# Designing a nanobody against a maltogenic amylase C-terminal domain protein

The target is a maltogenic amylase C-terminal domain-containing protein from Pediococcus argentinicus, possibly just one domain of it. Its site combines a strand, a helix and nearby loops.

Target sequence: MYYSTKTLGELILNLGDFKTSVSELDPKLYLIAHFDDDLSIQDFENRESELKIIFNLGTENSKITLSDFMESTTDIDPKTNLYIQSDTNIRLIFGYHLRGEKLILE

Starting nanobody: QVQLQESGGGLVQAGGSLRLSCAASGSSISVFDVDWDRQAPGKQRELVATISVRGDTNYADSVKGRFTISRDNAKNTVYLQMNSLKPEDTAVYYCNAKNAFLRSPGNEYWGQGTQVTVSS

Predicted starting complex, target first:
């Protein structure tokens, strides 16, 4: 199953939209970042003044669940945008899809 | 915002036991690494025990074998079971919660402290 905002012409998946989209999904799904390969998400930071959440990539032993993310972000502005950081580059997240027990951010 | 409320402190005879509770509200304790610290009068605050979100524990040498930290995420509470108490365990005990997944300034929260007094 694949969800994306790309077909709407507005490319920003903010925290509020994300939470609404995933509200009925299994809270135990593991958050994964997809680049060329699926990479584990270790943690994330909230750059409040920039309205950005930056997902930091981790090792294969790092496992953060959907519920971990939802509980950790209850007080964060829902207009906050979601990004993945790879080396020096920060990439916007515009959607996700499900694969087994994983919620794969892309 | 998470708020931490400690309880279970008091006066106890040496060799006795107490169980401290750190009850969280406003957010789920399940996403926090939690420590118990203590501070005796005139001394620096010291780390007593830690428990991670995954349940991994660590203890100060001075309390190993006597104290056990545990978490009950369903009750939104972390516990410190203190057995074989000694007068040198007398201190104010604080719980500290740090979000294990969110790396932001101010992601750390403290309780108000609970007094433990161990009489000889």
């Amino acid at each position: 199953m694949y969800y994306s905002t790309k077909t709407l012409g507005e490319l920003i998946l903010n925290l509020g939209d994300f939470k609404t989209s995933v509200s009925e999904l299994d809270p135990k799904l593991y958050l994964i970042a997809h680049f060329d390969d699926d990479l584990s998400i270790q943690d994330f930071e909230n750059r409040e003044s920039e309205l950005k959440i930056i997902f930091n990539l981790g090792t294969e032993n790092s496992k953060i669940t959907l519920s971990d993310f939802m509980e950790s972000t209850t007080d964060i502005d829902p207009k906050t945008n979601l990004y993945i950081q790879s080396d020096t580059n920060i990439r916007l997240i515009f959607g996700y899809h499900l694969r087994g027990e994983k919620l794969i951010l892309e | 915002q998470v708020q931490l409320q400690e309880s279970g402190g008091g006066l106890v005879q040496a060799g006795g036991s107490l169980r401290l509770s750190c009850a969280a509200s406003g957010s789920s304790i399940s996403v926090f690494d939690v420590d118990w610290d203590r501070q005796a009068p005139g001394k620096q605050r010291e780390l007593v025990a830690t428990i991670s979100v995954r349940g991994d524990t660590n203890y100060a040498d001075s309390v190993k074998g006597r104290f056990t930290i545990s978490r009950d995420n369903a009750k939104n509470t972390v516990y410190l079971q203190m057995n074989s108490l000694k007068p040198e365990d007398t201190a104010v005990y604080y719980c500290n919660a740090k979000n294990a997944f969110l790396r932001s300034p101010g992601n750390e929260y403290w309780g108000q402290g609970t007094q433990v007094t161990v009489s000889s």

Numbering is sequential along each chain, not an antibody scheme. The site spans the target's Gln42 to Asn46 (strand), Asp68, Glu71 and Ser72 (helix), and Ser62 to Ile64, Asp75 and Ile76 (loops). All structures and binding effects here are computed estimates, untested by experiment.

Replacements are always in the binder. Each mutant is built on and compared with the baseline, the best design so far.

## CDR3 along the strand and helix

Problem: Asn99 hydrogen-bonds to target Ser72. Phe101 lies against target Phe44, Ile64 and Asp68, pairing backbones with Phe44. Is predicted binding stronger or weaker with p.Asn99Tyr + p.Phe101Trp?

Solution: Stronger, and this mutant becomes the baseline. Tyr99 rests on Ser72, while Trp101 keeps its predecessor's contacts. Binder Arg103 gains a backbone bond to target Asn46 as binder Ser104 loses its bond there. The larger rings probably cover the site more fully, though their contributions cannot be separated.

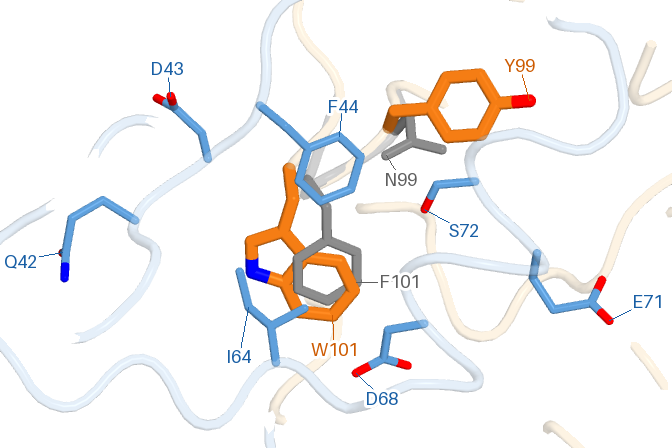
Close-up of p.Asn99Tyr + p.Phe101Trp near target Phe44, Ile64, Asp68 and Ser72, with old side chains gray, new ones orange and target residues blue. Only one of the repeated predictions is pictured each time, with dashes for its possible hydrogen bonds; a bond that most other predictions lack is treated as absent in the text.

Problem: Ser27 grazes target Thr74, and Leu102 nestles against target Phe44, Ser72 and Ile76. Arg103 forms a salt bridge with target Asp43, touches Glu45 and pairs backbones with Phe44 and Asn46. Is p.Ser27Glu + p.Leu102Tyr + p.Arg103Lys predicted to bind better, worse or the same?

Solution: Far worse. The mutant cannot be placed reliably, so its contacts are unknown. Lysine preserves the charge, but that alone does not rescue this combination.

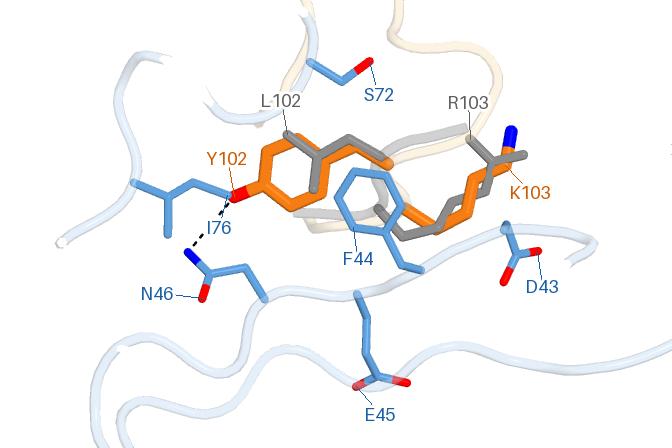
Close-up of p.Leu102Tyr + p.Arg103Lys near target Asp43, Phe44 and Ile76.

Problem: Tyr99 rests on target Ser72, and Leu102 spans Phe44, Ser72 and Ile76. Does p.Tyr99Glu + p.Leu102Ile strengthen or weaken the predicted complex?

Solution: It weakens it greatly. Glu99 only skims Ser72, Ile102 retains just Phe44, and binder Arg103 loses its backbone bond to Asn46. Isoleucine branches nearer the backbone than leucine and may lack the reach, while glutamate brings negative charge to an acidic surface.

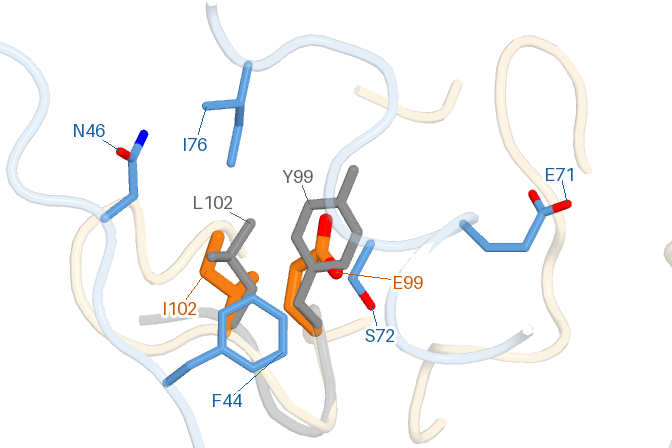
Close-up of p.Tyr99Glu + p.Leu102Ile near target Phe44, Ser72 and Ile76.

Problem: Leu102 touches the target's nonpolar Phe44 and Ile76, and Arg103 pairs with its Asp43. In the model, does p.Leu102Gln + p.Arg103Val tighten or loosen the complex?

Solution: It loosens it sharply, and no trustworthy binding position emerges. Putting a polar group against nonpolar partners and removing the salt bridge's positive charge are both plausible causes.

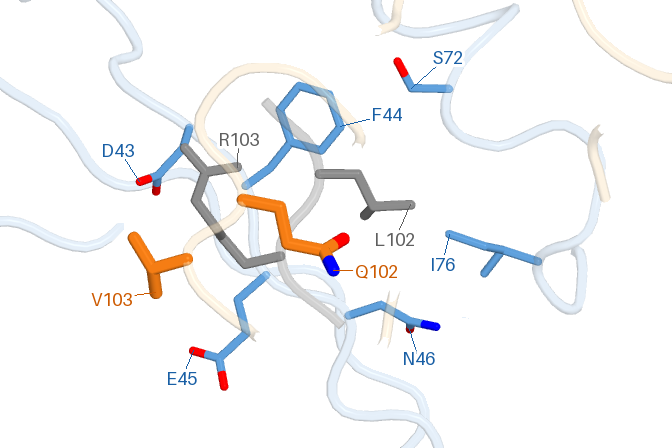
Close-up of p.Leu102Gln + p.Arg103Val, overlaid on the baseline's pose, near target Asp43, Phe44 and Ile76.

## CDR3 and its neighboring loops

Problem: Ser28 in CDR1 touches target Glu71, while Arg103 lies along Asp43 and Glu45. Is predicted binding stronger or weaker with p.Ser28Tyr + p.Arg103Asn?

Solution: Much weaker. Tyr28 still touches Glu71, and Asn103 keeps the backbone pairing, but a neutral hydrogen bond to Asp43 replaces the salt bridge. Binder Gln1 also loses its backbone bond to target Asp75. The missing charge is a likely contributor.

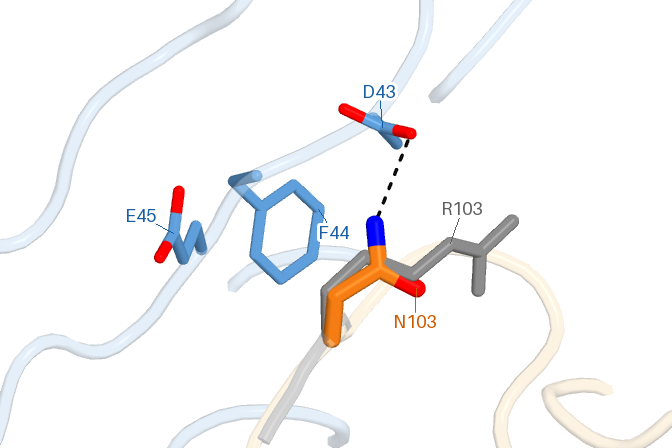
Close-up of p.Arg103Asn near target Asp43, Phe44 and Glu45.

Problem: Ser28 and Tyr99 meet the target helix at Glu71 and Ser72, respectively. Is p.Ser28Ile + p.Tyr99Ile predicted to bind better, worse or the same?

Solution: Far worse. Both isoleucines keep those contacts, but binder Leu102 slips off Ser72 and Ile76, and Gln1 releases target Asp75. The ring at position 99 may help seat the rest of CDR3.

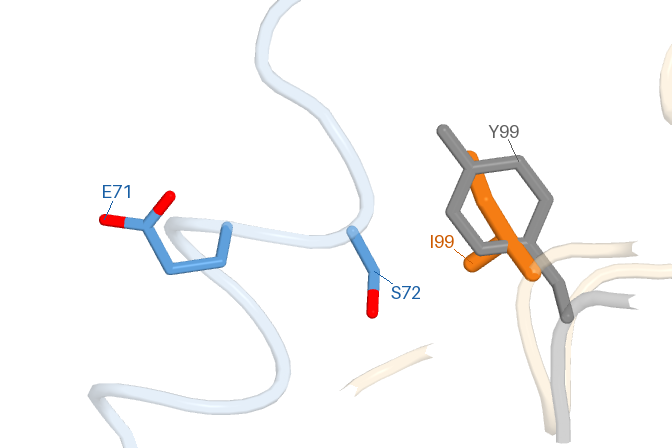
Close-up of p.Tyr99Ile near target Glu71 and Ser72.

Problem: Arg54 in CDR2 hydrogen-bonds to the backbone of target Ser62, and Ser104 brushes target Asn46. Does p.Arg54Tyr + p.Ser104Lys strengthen or weaken the predicted complex?

Solution: It strengthens it, and both replacements enter the baseline. Tyr54 only grazes Ser62 and Lys63, and Lys104 grazes Asn46, so contacts do not explain the gain. Moving positive charge away from target Lys63 and toward the acidic strand might help.

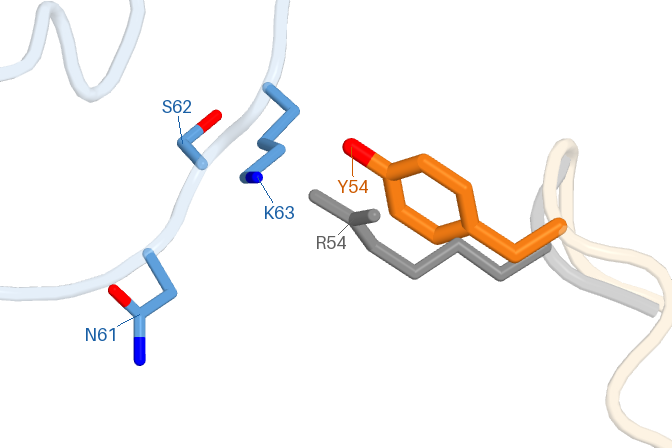
Close-up of p.Arg54Tyr near target Asn61, Ser62 and Lys63.

Problem: Tyr54 lightly touches target Ser62 and Lys63, and Arg103 holds Asp43. In the model, does p.Tyr54Arg + p.Arg103Ser tighten or loosen the complex?

Solution: It loosens it greatly. Arg54 regains its bond to Ser62. Ser103 keeps the backbone pairing but loses the side-chain contacts with Asp43 and Glu45. Since an earlier baseline tolerates Arg54, position 103 is the likelier cause.

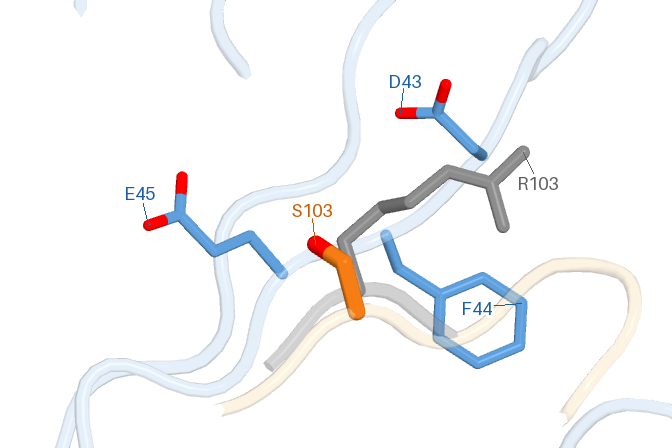
Close-up of p.Arg103Ser near target Asp43, Phe44 and Glu45.

Problem: Leu102 spans target Phe44, Ser72 and Ile76, while Lys104 skims Asn46. Is predicted binding stronger or weaker with p.Leu102Thr + p.Lys104Gln?

Solution: Much weaker. Gln104 gains a hydrogen bond to Asn46, but Thr102 reaches only Phe44, and binder Arg103 leaves Glu45. A bond at the edge apparently cannot offset lost central packing and positive charge.

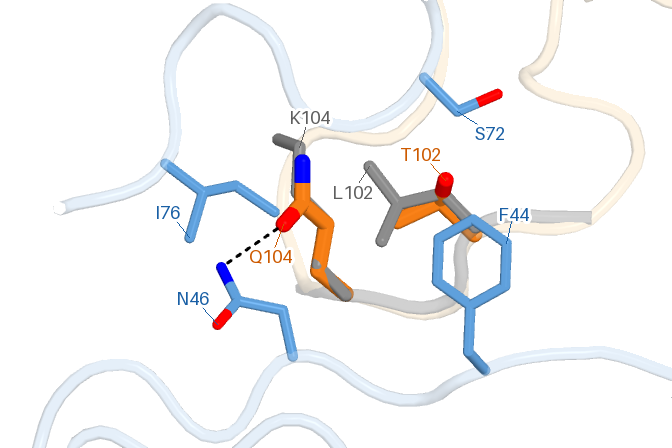
Close-up of p.Leu102Thr + p.Lys104Gln near target Phe44, Asn46 and Ile76.

Problem: Tyr99 covers target Ser72, and Trp101 sits among Phe44, Ile64 and Asp68. Is p.Tyr99His + p.Trp101Phe predicted to bind better, worse or the same?

Solution: Far worse. Both new rings keep the same partners, so the contacts offer no clear explanation. Smaller rings may simply bury less surface.

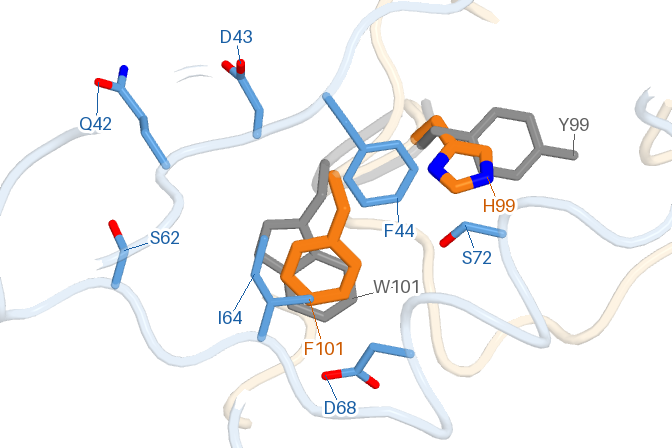
Close-up of p.Tyr99His + p.Trp101Phe near target Phe44, Ile64, Asp68 and Ser72.

## The helix face and adjoining patch

Problem: In CDR1, Ser28 touches target Glu71, and Val31 leans on Asp68 and Glu71. Does p.Ser28Glu + p.Val31His strengthen or weaken the predicted complex?

Solution: It weakens it. His31 adds contact with target Ser67 and a hydrogen bond to Asp68, and binder Tyr99 gains a bond to Glu71's backbone. However, Glu28 has no lasting contact, and binder Leu102 leaves Ile76. Repulsion between Glu28 and Glu71 may help outweigh the gains.

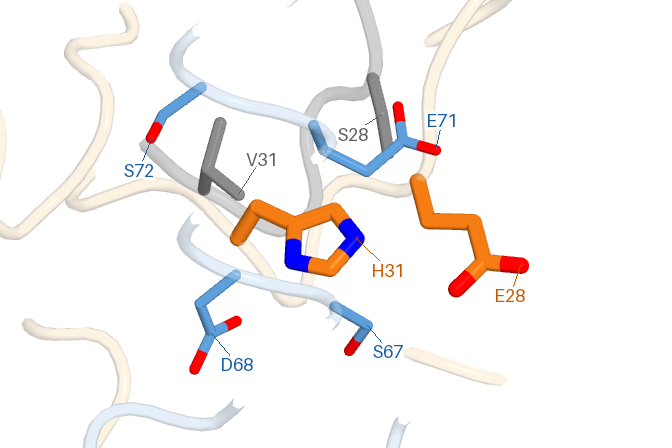
Close-up of p.Ser28Glu + p.Val31His near target Ser67, Asp68 and Glu71.

Problem: Ser28 touches target Glu71, whereas binder Ser52 and Glu108 have no stable target partners. In the model, does p.Ser28Leu + p.Ser52Thr + p.Glu108Asp tighten or loosen the complex?

Solution: It tightens it, and all three replacements join the baseline. Leu28 lies against Glu71 and adds a hydrogen bond to it through its own backbone. Thr52 and Asp108 stay uninvolved in direct contact. Leucine may settle CDR1 against the helix, though the other replacements could act indirectly.

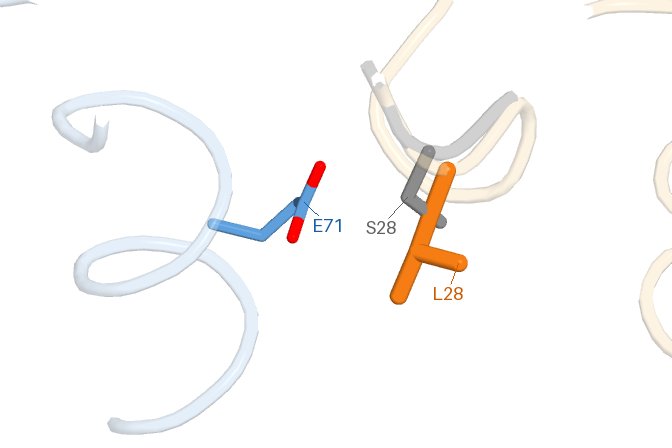
Close-up of p.Ser28Leu beside target Glu71.

Problem: Leu28 rests on and bonds to target Glu71, and Lys104 brushes Asn46. Is predicted binding stronger or weaker with p.Leu28Val + p.Lys104Tyr?

Solution: Weaker. Val28 touches Glu71 without the backbone bond, binder Val31 loses Glu71, and Tyr104 remains peripheral. The shorter branched side chain may seat CDR1 less well, and losing lysine's charge could also matter.

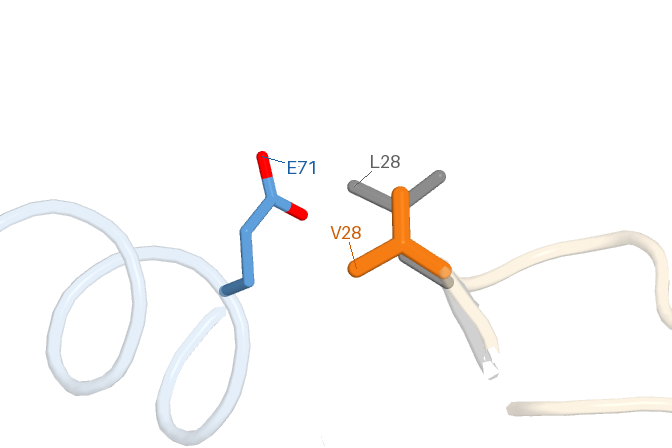
Close-up of p.Leu28Val beside target Glu71.

Problem: Leu28 engages target Glu71, while Lys104 and Pro105 graze Asn46. Is p.Leu28Glu + p.Lys104Tyr + p.Pro105Ser predicted to bind better, worse or the same?

Solution: Far worse. Glu28 keeps both the contact and the backbone bond with Glu71, Tyr104 skims Glu45 and Asn46, and Ser105 has no consistent partner. Contacts explain little here. A more negative binder and a more flexible CDR3 are possible causes.

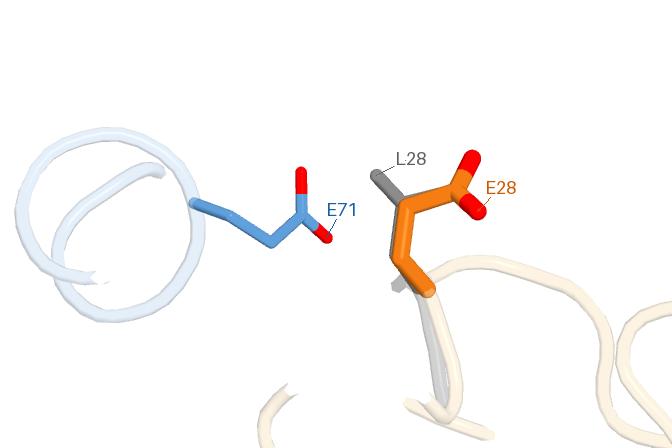
Close-up of p.Leu28Glu beside target Glu71.

Problem: Val31 leans on target Asp68 and Glu71, and Tyr99 on Ser72. Does p.Val31Gly + p.Tyr99Asn strengthen or weaken the predicted complex?

Solution: It weakens it greatly. Asn99 hydrogen-bonds to Ser72, but Gly31 makes no sustained contact. Binder Leu28 loses its bond to Glu71, and Leu102 loses Ser72. Removing this much bulk probably leaves the helix poorly covered.

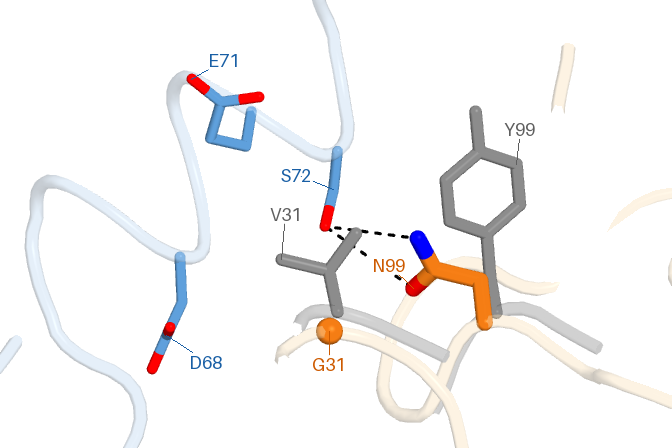
Close-up of p.Val31Gly + p.Tyr99Asn near target Asp68, Glu71 and Ser72.

Problem: Trp101 contacts target Phe44, Ile64 and Asp68, and Leu102 contacts Phe44, Ser72 and Ile76. In the model, does p.Trp101Ser + p.Leu102Tyr tighten or loosen the complex?

Solution: It loosens it sharply. Tyr102 extends to Glu45 and Asn46, but Ser101 no longer reaches Asp68. Binder Arg103 gains a salt bridge to Glu45 while losing its backbone bond to Asn46, and Gln1 releases Asp75. The added contacts probably cannot replace tryptophan's buried surface, and tyrosine may displace the loop.

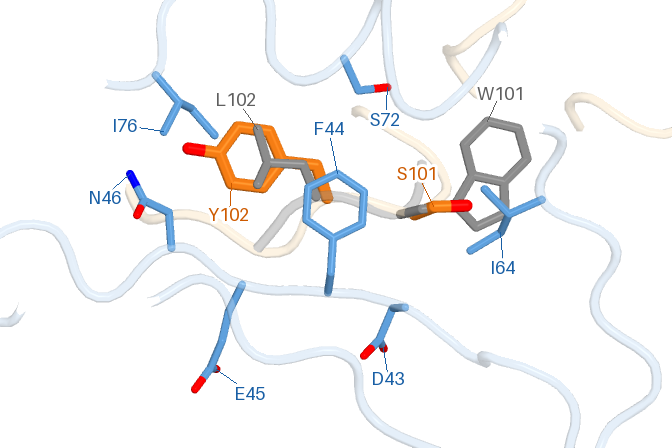
Close-up of p.Trp101Ser + p.Leu102Tyr near target Phe44, Glu45, Ile64 and Ile76.

## What this target wants

The best design carries p.Ser28Leu + p.Ser52Thr + p.Arg54Tyr + p.Asn99Tyr + p.Phe101Trp + p.Ser104Lys + p.Glu108Asp. It is predicted to bind far better than the start, with a confidently modeled interface.

Final nanobody: QVQLQESGGGLVQAGGSLRLSCAASGSLISVFDVDWDRQAPGKQRELVATITVYGDTNYADSVKGRFTISRDNAKNTVYLQMNSLKPEDTAVYYCNAKYAWLRKPGNDYWGQGTQVTVSS

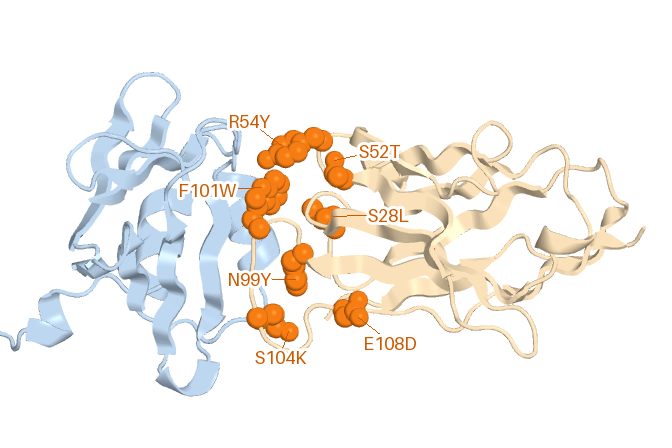
The whole final complex, with the target pale blue, the binder pale orange and side chains that differ from the start as orange spheres.

Because replacements always come in combination, preferences at single positions remain inferences. The predictions favor a CDR3 that pairs its backbone with target Phe44 and Asn46. They favor large aromatics at binder positions 99 and 101: tyrosine over Ser72, and tryptophan against Phe44, Ile64 and Asp68. Position 102 does best with leucine's reach from Phe44 to Ile76, and position 103 with arginine's length and charge beside Asp43.

Around this core, the predictions favor nonpolar Leu28 and Val31 against the target helix. Binder Tyr54, which bonds to the backbone of target Lys63 in the final model, and Lys104 are favored as a pair, for less certain reasons.

The predictions argue against shrinking the aromatics, replacing Leu102 or Arg103, placing glutamate near the acidic helix, and trading central packing for an extra hydrogen bond.